Editing a nanobody against a DUF3006 domain-containing protein

The surface covered by this nanobody is a stretch of beta strands with adjoining loops and a bit of helix, where nonpolar side chains lie among charged ones. It belongs to a DUF3006 domain-containing protein from Bacillota.

Target sequence: MKDKAVVDRIVDGLHAVLLVGESEEERIVPLARLPEGVREGMWLEVRFDGETLVEAEIDHEETERVKKRIAAKLEALRRRGLKGM

Starting nanobody: QVQLVESGGGLVQAGGSLRLSCAASGSIFRMLIMGWYRQAPGKQREVVATSLIGGTTAYADSVKGRFTISRDNDKNTVDLQMNNLKPEDTADYYCRAFVTDRGGRLSEYWGQGTQVTVSS

Here is the predicted structure of the unmutated complex.
Amino acid sequence: MKDKAVVDRIVDGLHAVLLVGESEEERIVPLARLPEGVREGMWLEVRFDGETLVEAEIDHEETERVKKRIAAKLEALRRRGLKGM
Amino acid sequence: QVQLVESGGGLVQAGGSLRLSCAASGSIFRMLIMGWYRQAPGKQREVVATSLIGGTTAYADSVKGRFTISRDNDKNTVDLQMNNLKPEDTADYYCRAFVTDRGGRLSEYWGQGTQVTVSS
């Protein structure tokens, strides 16, 4: 069964800290075990066997959806700030 | 709270061997990564070797084939066996650990370091 995860940060260029599932449990995996091109803020679908990452795929749709949501929030805040609050 | 204590550093001739050890103590639920880092005079700190809780290891290219990291999850220790030492391995060596609590929150800890000097 796969979980959604987001790349929280990359450590030493070797490891990725993931926030996994609804609980946002922090896990660390080797960056080499992730698909090429993974960066901070990307969403993944992951599967673990115990402590070992066994599958990982970039969720491009979720990644783009989150980017659009953040951009919309920033634009709304800028409009509120320009008009006063 | 977690404390990391390194040991095993010292002076050794080129070609020799040393074994570094790091013991973690304190309130430890899960130790996700333990690893060794080093900082030579005038240089930035660099990763030497890491061991993930699932057994995966990684090494800096400069130490592959000469250094071996081993981890004991029961004792919360990580060792670094350093063979065929070279003068360029001279540095302060630091243990680092990433631990989570029962709520899944990650914390990072460093040891105070142990000096390794390799004479030619």

Residues are numbered sequentially along each chain, not by an antibody scheme, and CDR1, CDR2 and CDR3 are the nanobody's binding loops. Every structure here, and every gain, loss or tie, was computed rather than measured. Each mutant was made from the best design so far and compared with it, beginning with the starting nanobody, which could not be placed reliably on the target.

Mutant 1. Four edits came together: Thr50 to Ala in CDR2, and Arg96 to Lys, Gly104 to Asp and Leu106 to Phe in CDR3. None of the old residues had known partners. Predicted binding showed a loss relative to the starting design. The placement remained uncertain, and no single edit could be blamed.

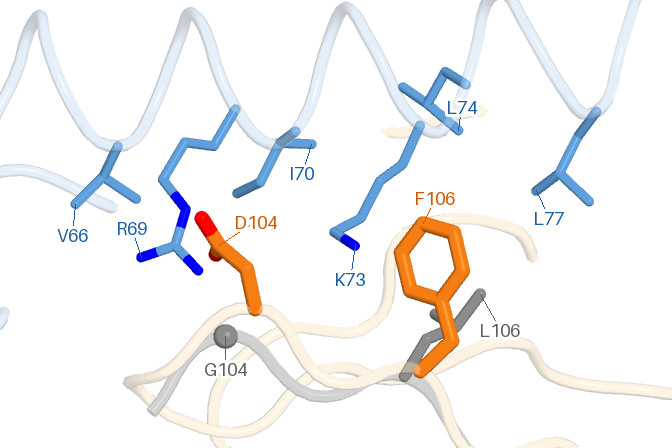
Leu106 to Phe and Gly104 to Asp near target Arg69, Ile70, Lys73 and Leu74, with the old binder laid onto the new pose, old side chains in gray, new ones in orange and target residues in blue. Dashes in these pictures mark polar contacts in a single prediction; the text goes by what most predictions agree on, which may be fewer bonds.

Mutant 2. Arg96 to Lys was tried alone, again with no dependable contacts to start from. Grafting it onto the starting design loosened the predicted grip. Lysine keeps the charge but lacks arginine's broad hydrogen-bonding tip, though without a trustworthy pose that explanation was only a guess.

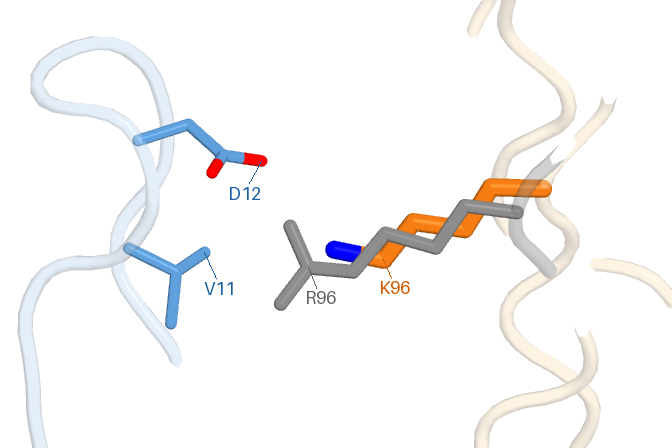
Arg96 to Lys beside target Val11 and Asp12.

Mutant 3. Gly54 to Tyr put a large ring at a flexible CDR2 position with no established partner. Carrying it, the nanobody was predicted to be a weaker binder. It still had no settled position, so contacts offered no explanation.

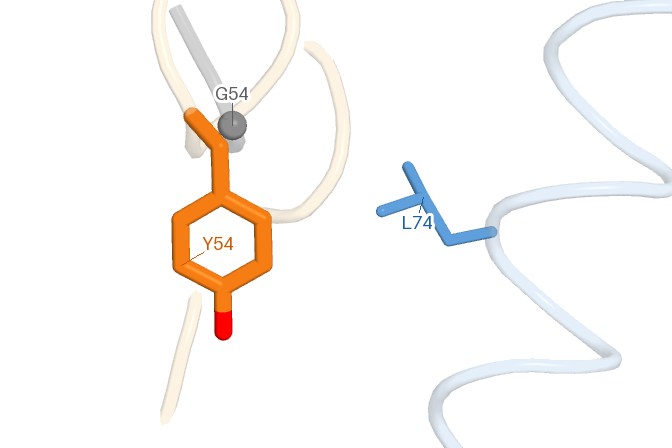
Gly54 to Tyr near target Leu74, with the old binder laid onto the new pose.

Mutant 4. Arg30 to Ser removed a long, positive CDR1 side chain whose neighbors were unknown. The swap left a weaker binder in the model, still without a clear pose. Losing a positive charge may have mattered against a target rich in glutamate.

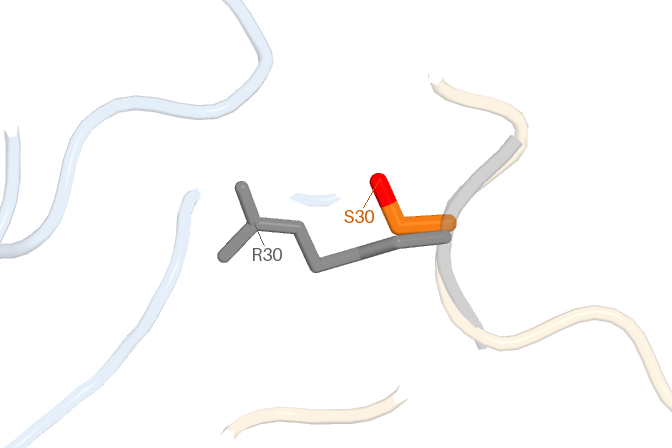
Arg30 to Ser, with the old binder laid onto the new pose and no target residue close enough to draw.

Mutant 5. Ile33 to Val trimmed one carbon from a CDR1 residue that had no assignable contacts. Predicted affinity turned out higher, and the edit was kept. The nanobody now took a well-defined position, with Val33 against the target's Ile28. That nonpolar pairing was plausible, but it did not explain why valine outdid isoleucine.

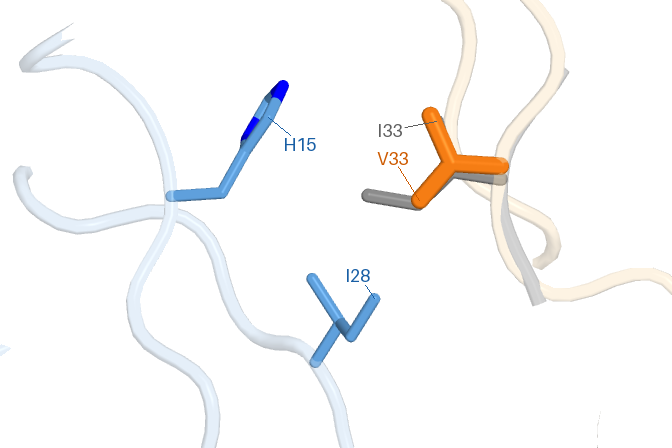
Ile33 to Val beside target His15 and Ile28.

Mutant 6. Phe98 to Ile replaced a CDR3 ring that also rested on the target's Ile28. For modelled binding, the edit was highly detrimental, and the pose became uncertain. Since both residues are nonpolar, the reach and flat face of the ring probably mattered.

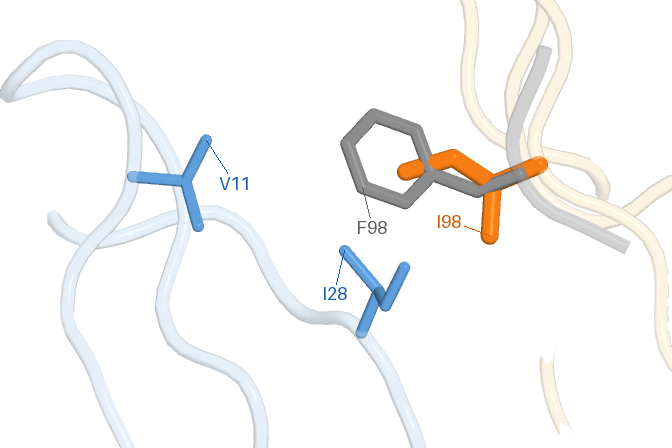
Phe98 to Ile beside target Val11 and Ile28.

Mutant 7. Leu106 to Glu altered a CDR3 residue that lay against the target's Val17, Glu26 and Ile28 and made a backbone hydrogen bond to Glu26. The computed result was a large loss, with no reliable placement. Glutamate would likely bring a charge onto a nonpolar patch while also repelling Glu26.

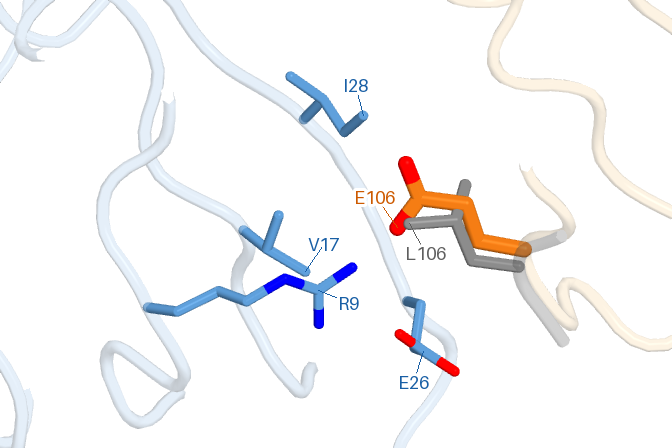
Leu106 to Glu among target Arg9, Val17, Glu26 and Ile28, with the mutant laid onto the earlier pose.

Mutant 8. Thr56 to Asp changed a CDR2 residue touching the target's Pro30. This improved the predicted grip, and the mutant became the best design so far. Asp56 stayed on Pro30 and formed a salt bridge with the target's helical Arg33, the likely source of the gain. Elsewhere, the binder's Leu32 met target Arg27, and the backbone of Gly54 hydrogen-bonded to target Thr52.

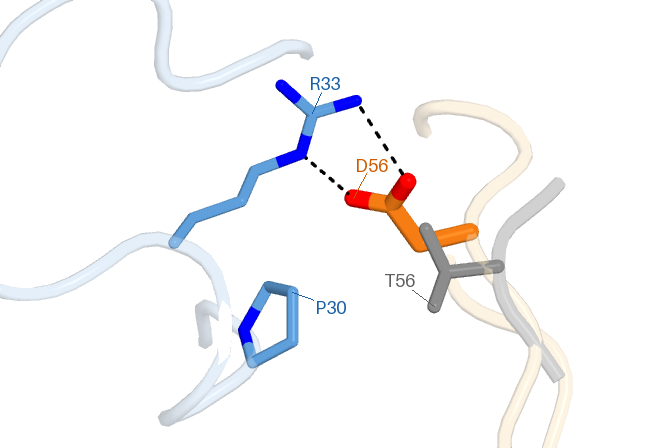
Thr56 to Asp beside target Pro30 and Arg33.

Mutant 9. Arg30 to Lys altered a residue that formed salt bridges with the target's Glu25 and Glu51 but sat near its like-charged Arg27. The mutant was predicted to bind about as well as the best design so far, and was not adopted. Lys30 kept the Glu51 bridge and left both Glu25 and Arg27, while the binder's Leu32 also came off Arg27. Lost attraction and relieved repulsion may have cancelled.

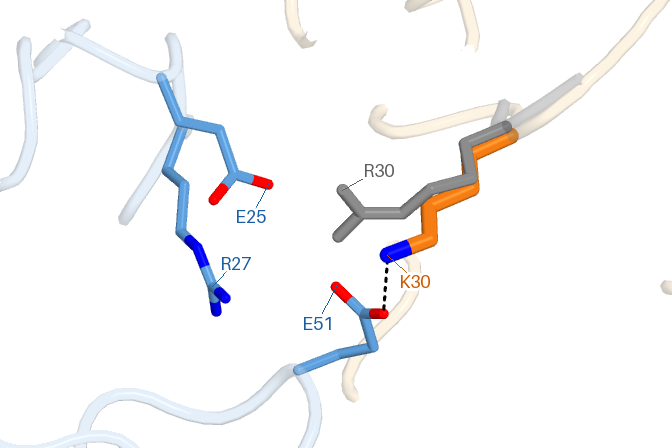
Arg30 to Lys near target Glu25, Arg27 and Glu51.

Mutant 10. Val33 to Glu placed an acid where the binder leaned on the target's Ile28. The swap left a far weaker binder by prediction, with no dependable pose. Burying a charge against that hydrocarbon side chain probably cost too much lost hydration.

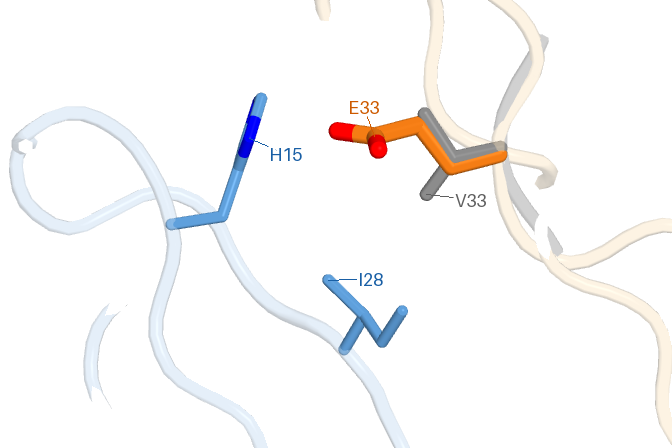
Val33 to Glu near target His15 and Ile28, with the mutant laid onto the earlier pose.

Mutant 11. Asp56 to Ile replaced the residue that touched the target's Pro30 and paired with its Arg33. Computed affinity turned out much lower, and the placement became doubtful. Isoleucine cannot form the salt bridge, and because threonine had supported a pose without one, a wholly nonpolar side chain beside Arg33 may have added a penalty.

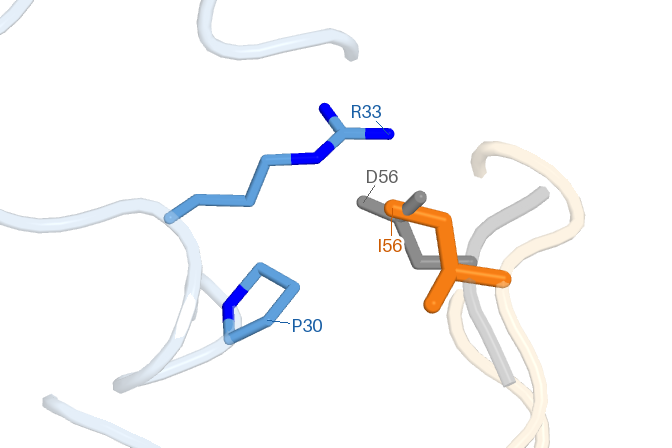
Asp56 to Ile beside target Pro30 and Arg33.

Mutant 12. Arg30 to Glu reversed the charge facing the target's Glu25, Glu51 and Arg27. For predicted binding, this was severely detrimental, and no clear pose survived. Repulsion from the glutamates presumably outweighed any attraction to Arg27, consistent with lysine being tolerated here.

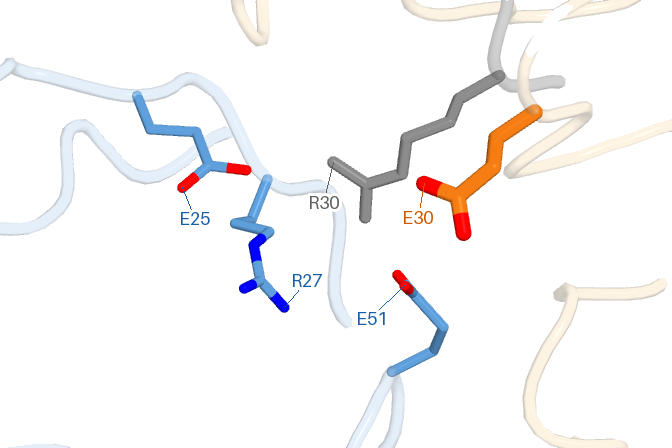
Arg30 to Glu near target Glu25, Arg27 and Glu51.

Mutant 13. The edits were Leu32 to Gln, Gly54 to Tyr, Arg96 to Tyr and Arg105 to Gly. On the target, Leu32 had touched Arg27 and Ile28, the Gly54 backbone had bonded to Thr52, Arg96 had formed a salt bridge with Asp12, and Arg105 had grazed Glu26. Modelled binding showed a large loss, and the pose was unresolved. Removing the Asp12 bridge or weakening the nonpolar cover on Ile28 could have contributed, but the effects were inseparable.

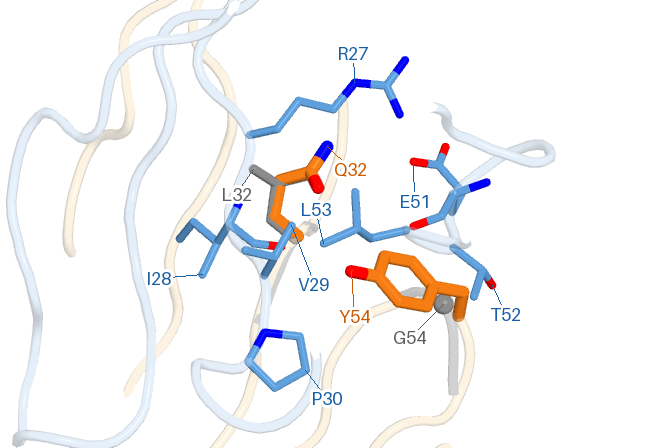
Gly54 to Tyr and Leu32 to Gln near target Arg27, Ile28, Glu51 and Thr52, with the mutant laid onto the earlier pose.

Mutant 14. This combined Arg30 to Phe, Thr50 to Asn, Thr100 to His and Leu106 to Tyr. On the target, Arg30 had paired with Glu25 and Glu51, Thr50 had touched and hydrogen-bonded to His15, Thr100 had brushed Glu26, and Leu106 had covered Val17, Glu26 and Ile28. Together the edits greatly loosened the predicted grip and left the placement uncertain. The missing charge at position 30 was one suspect among several.

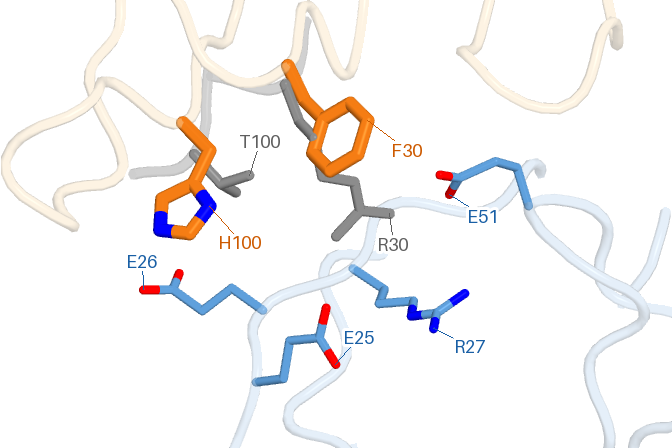
Arg30 to Phe and Thr100 to His near target Glu25, Glu26, Arg27 and Glu51, with the mutant laid onto the earlier pose.

Mutant 15. Thr100 to Gln lengthened a CDR3 residue that only just reached the target's Glu26. Carrying it, the nanobody was expected to be a stronger binder, and it became the best design so far. Gln100 hydrogen-bonded to target Glu25 and the backbone of Glu26, so the longer reach of its amide probably helped. The binder's Arg105 gained a hydrogen bond to the target's Ser23 backbone, while Leu32 loosened from target Arg27.

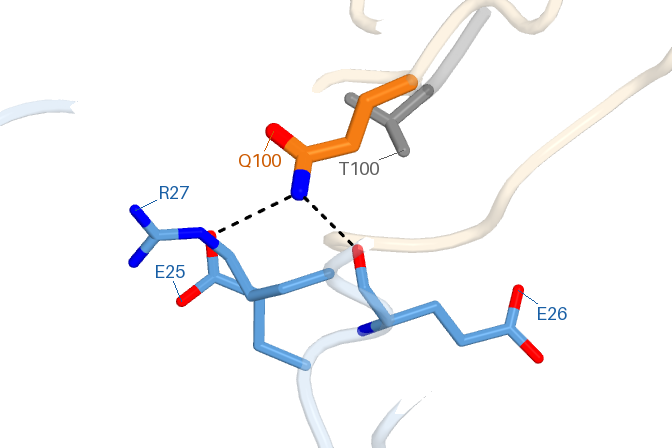
Thr100 to Gln beside target Glu25, Glu26 and Arg27.

Mutant 16. Arg30 to Lys was tried with Gln100 in place, the arginine still bridging the target's Glu25 and Glu51 near Arg27. The swap left a roughly equal binder in the model and was not kept. Lys30 again paired only with Glu51, suggesting that the positive charge mattered more than which residue supplied it.

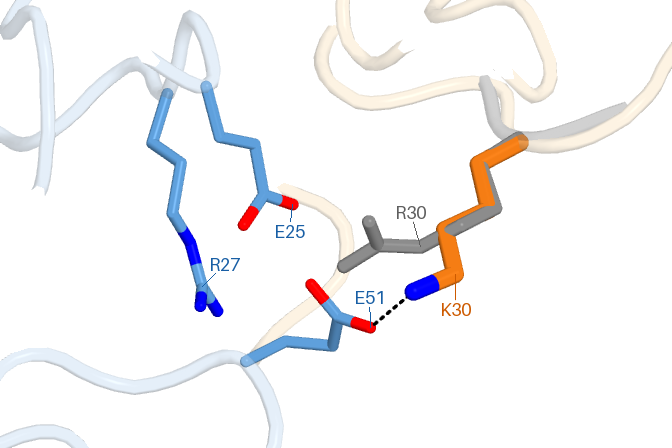
Arg30 to Lys near target Glu25, Arg27 and Glu51.

Mutant 17. Gly104 to Ser added a side chain where CDR3 hydrogen-bonded, backbone to backbone, with the target's Glu26. Predicted affinity turned out far lower. Ser104 kept that bond and touched target Glu25, but the neighboring Arg105 lost its hydrogen bonds to the backbone of target Ser23 and Glu24. Glycine may have allowed a loop shape that serine disfavored.

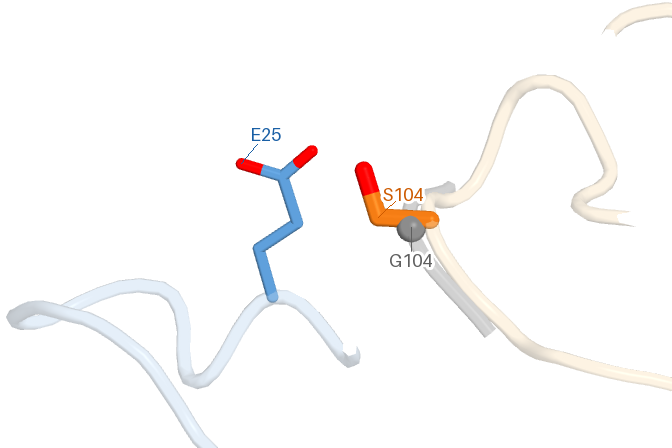
Gly104 to Ser beside target Glu25.

Mutant 18. The edits were Leu32 to Pro and Val33 to Tyr in CDR1, with Gly54 to Asn and Ala58 to Val in CDR2. On the target, Leu32 had skimmed Glu26, Arg27 and Ile28, Val33 had rested on Ile28, Gly54 had been in faint contact with Glu51 and Thr52, and Ala58 had touched Leu14. For predicted binding, the set was beneficial, and it was kept. Pro32 settled on Ile28, Tyr33 spanned Ile28 and His15, Asn54 touched Glu51 and hydrogen-bonded to Thr52, and Val58 covered Leu14 and His15. The binder's Phe98 also reached target Val11, while Thr50 lost its hydrogen bond to His15, Leu52 left Val29, and Asp56 lay less snugly on Arg33 but kept its salt bridge. Fuller packing around His15 and Ile28 may explain the gain, though no edit could be credited individually.

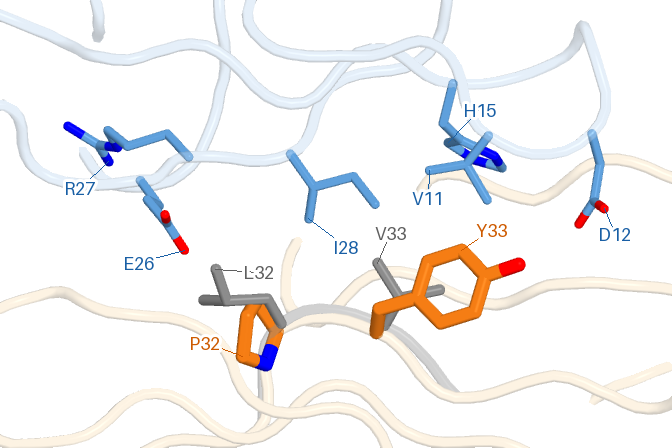
Val33 to Tyr and Leu32 to Pro near target Val11, His15, Arg27 and Ile28.

That mutant was the best design overall, predicted to bind far better than the start and with a well-defined interface. It carried Pro32, Tyr33, Asn54, Asp56, Val58 and Gln100.

Final nanobody: QVQLVESGGGLVQAGGSLRLSCAASGSIFRMPYMGWYRQAPGKQREVVATSLINGDTVYADSVKGRFTISRDNDKNTVDLQMNNLKPEDTADYYCRAFVQDRGGRLSEYWGQGTQVTVSS

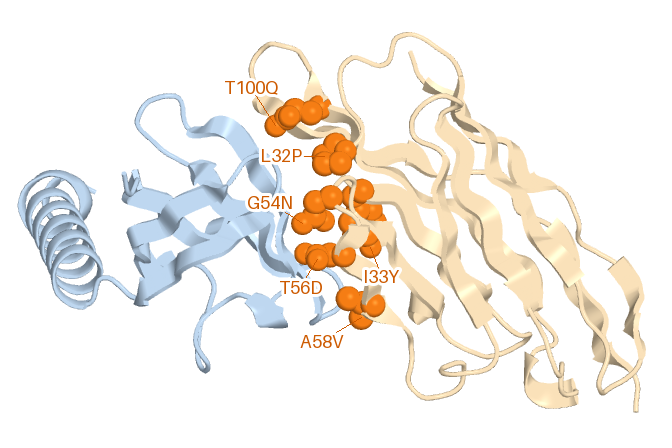
The whole final complex, with the target in pale blue, the binder in pale orange and side chains that differ from the start as orange spheres.

The predictions favored nonpolar cover over the target's Val11, Leu14, His15, Val17 and Ile28. The binder's Phe98 and Leu106 had direct support from single edits, and position 33 accepted valine or, alongside other edits, tyrosine. Pro32, Val47, Thr50, Leu52 and Val58 completed the packing without being tested alone.

Around that patch, the predictions favored matched charges: arginine or lysine at binder position 30 for target Glu51, aspartate at 56 for target Arg33, and Arg96 for target Asp12, which also took a hydrogen bond from the framework's Tyr37. Along the target strand containing Glu26, they favored hydrogen bonds from the Gln100 side chain and the backbones of Gly104 and Leu106. They argued against acids at binder positions 30, 33 and 106, isoleucine at 56 or 98, and even a side chain as small as serine at 104.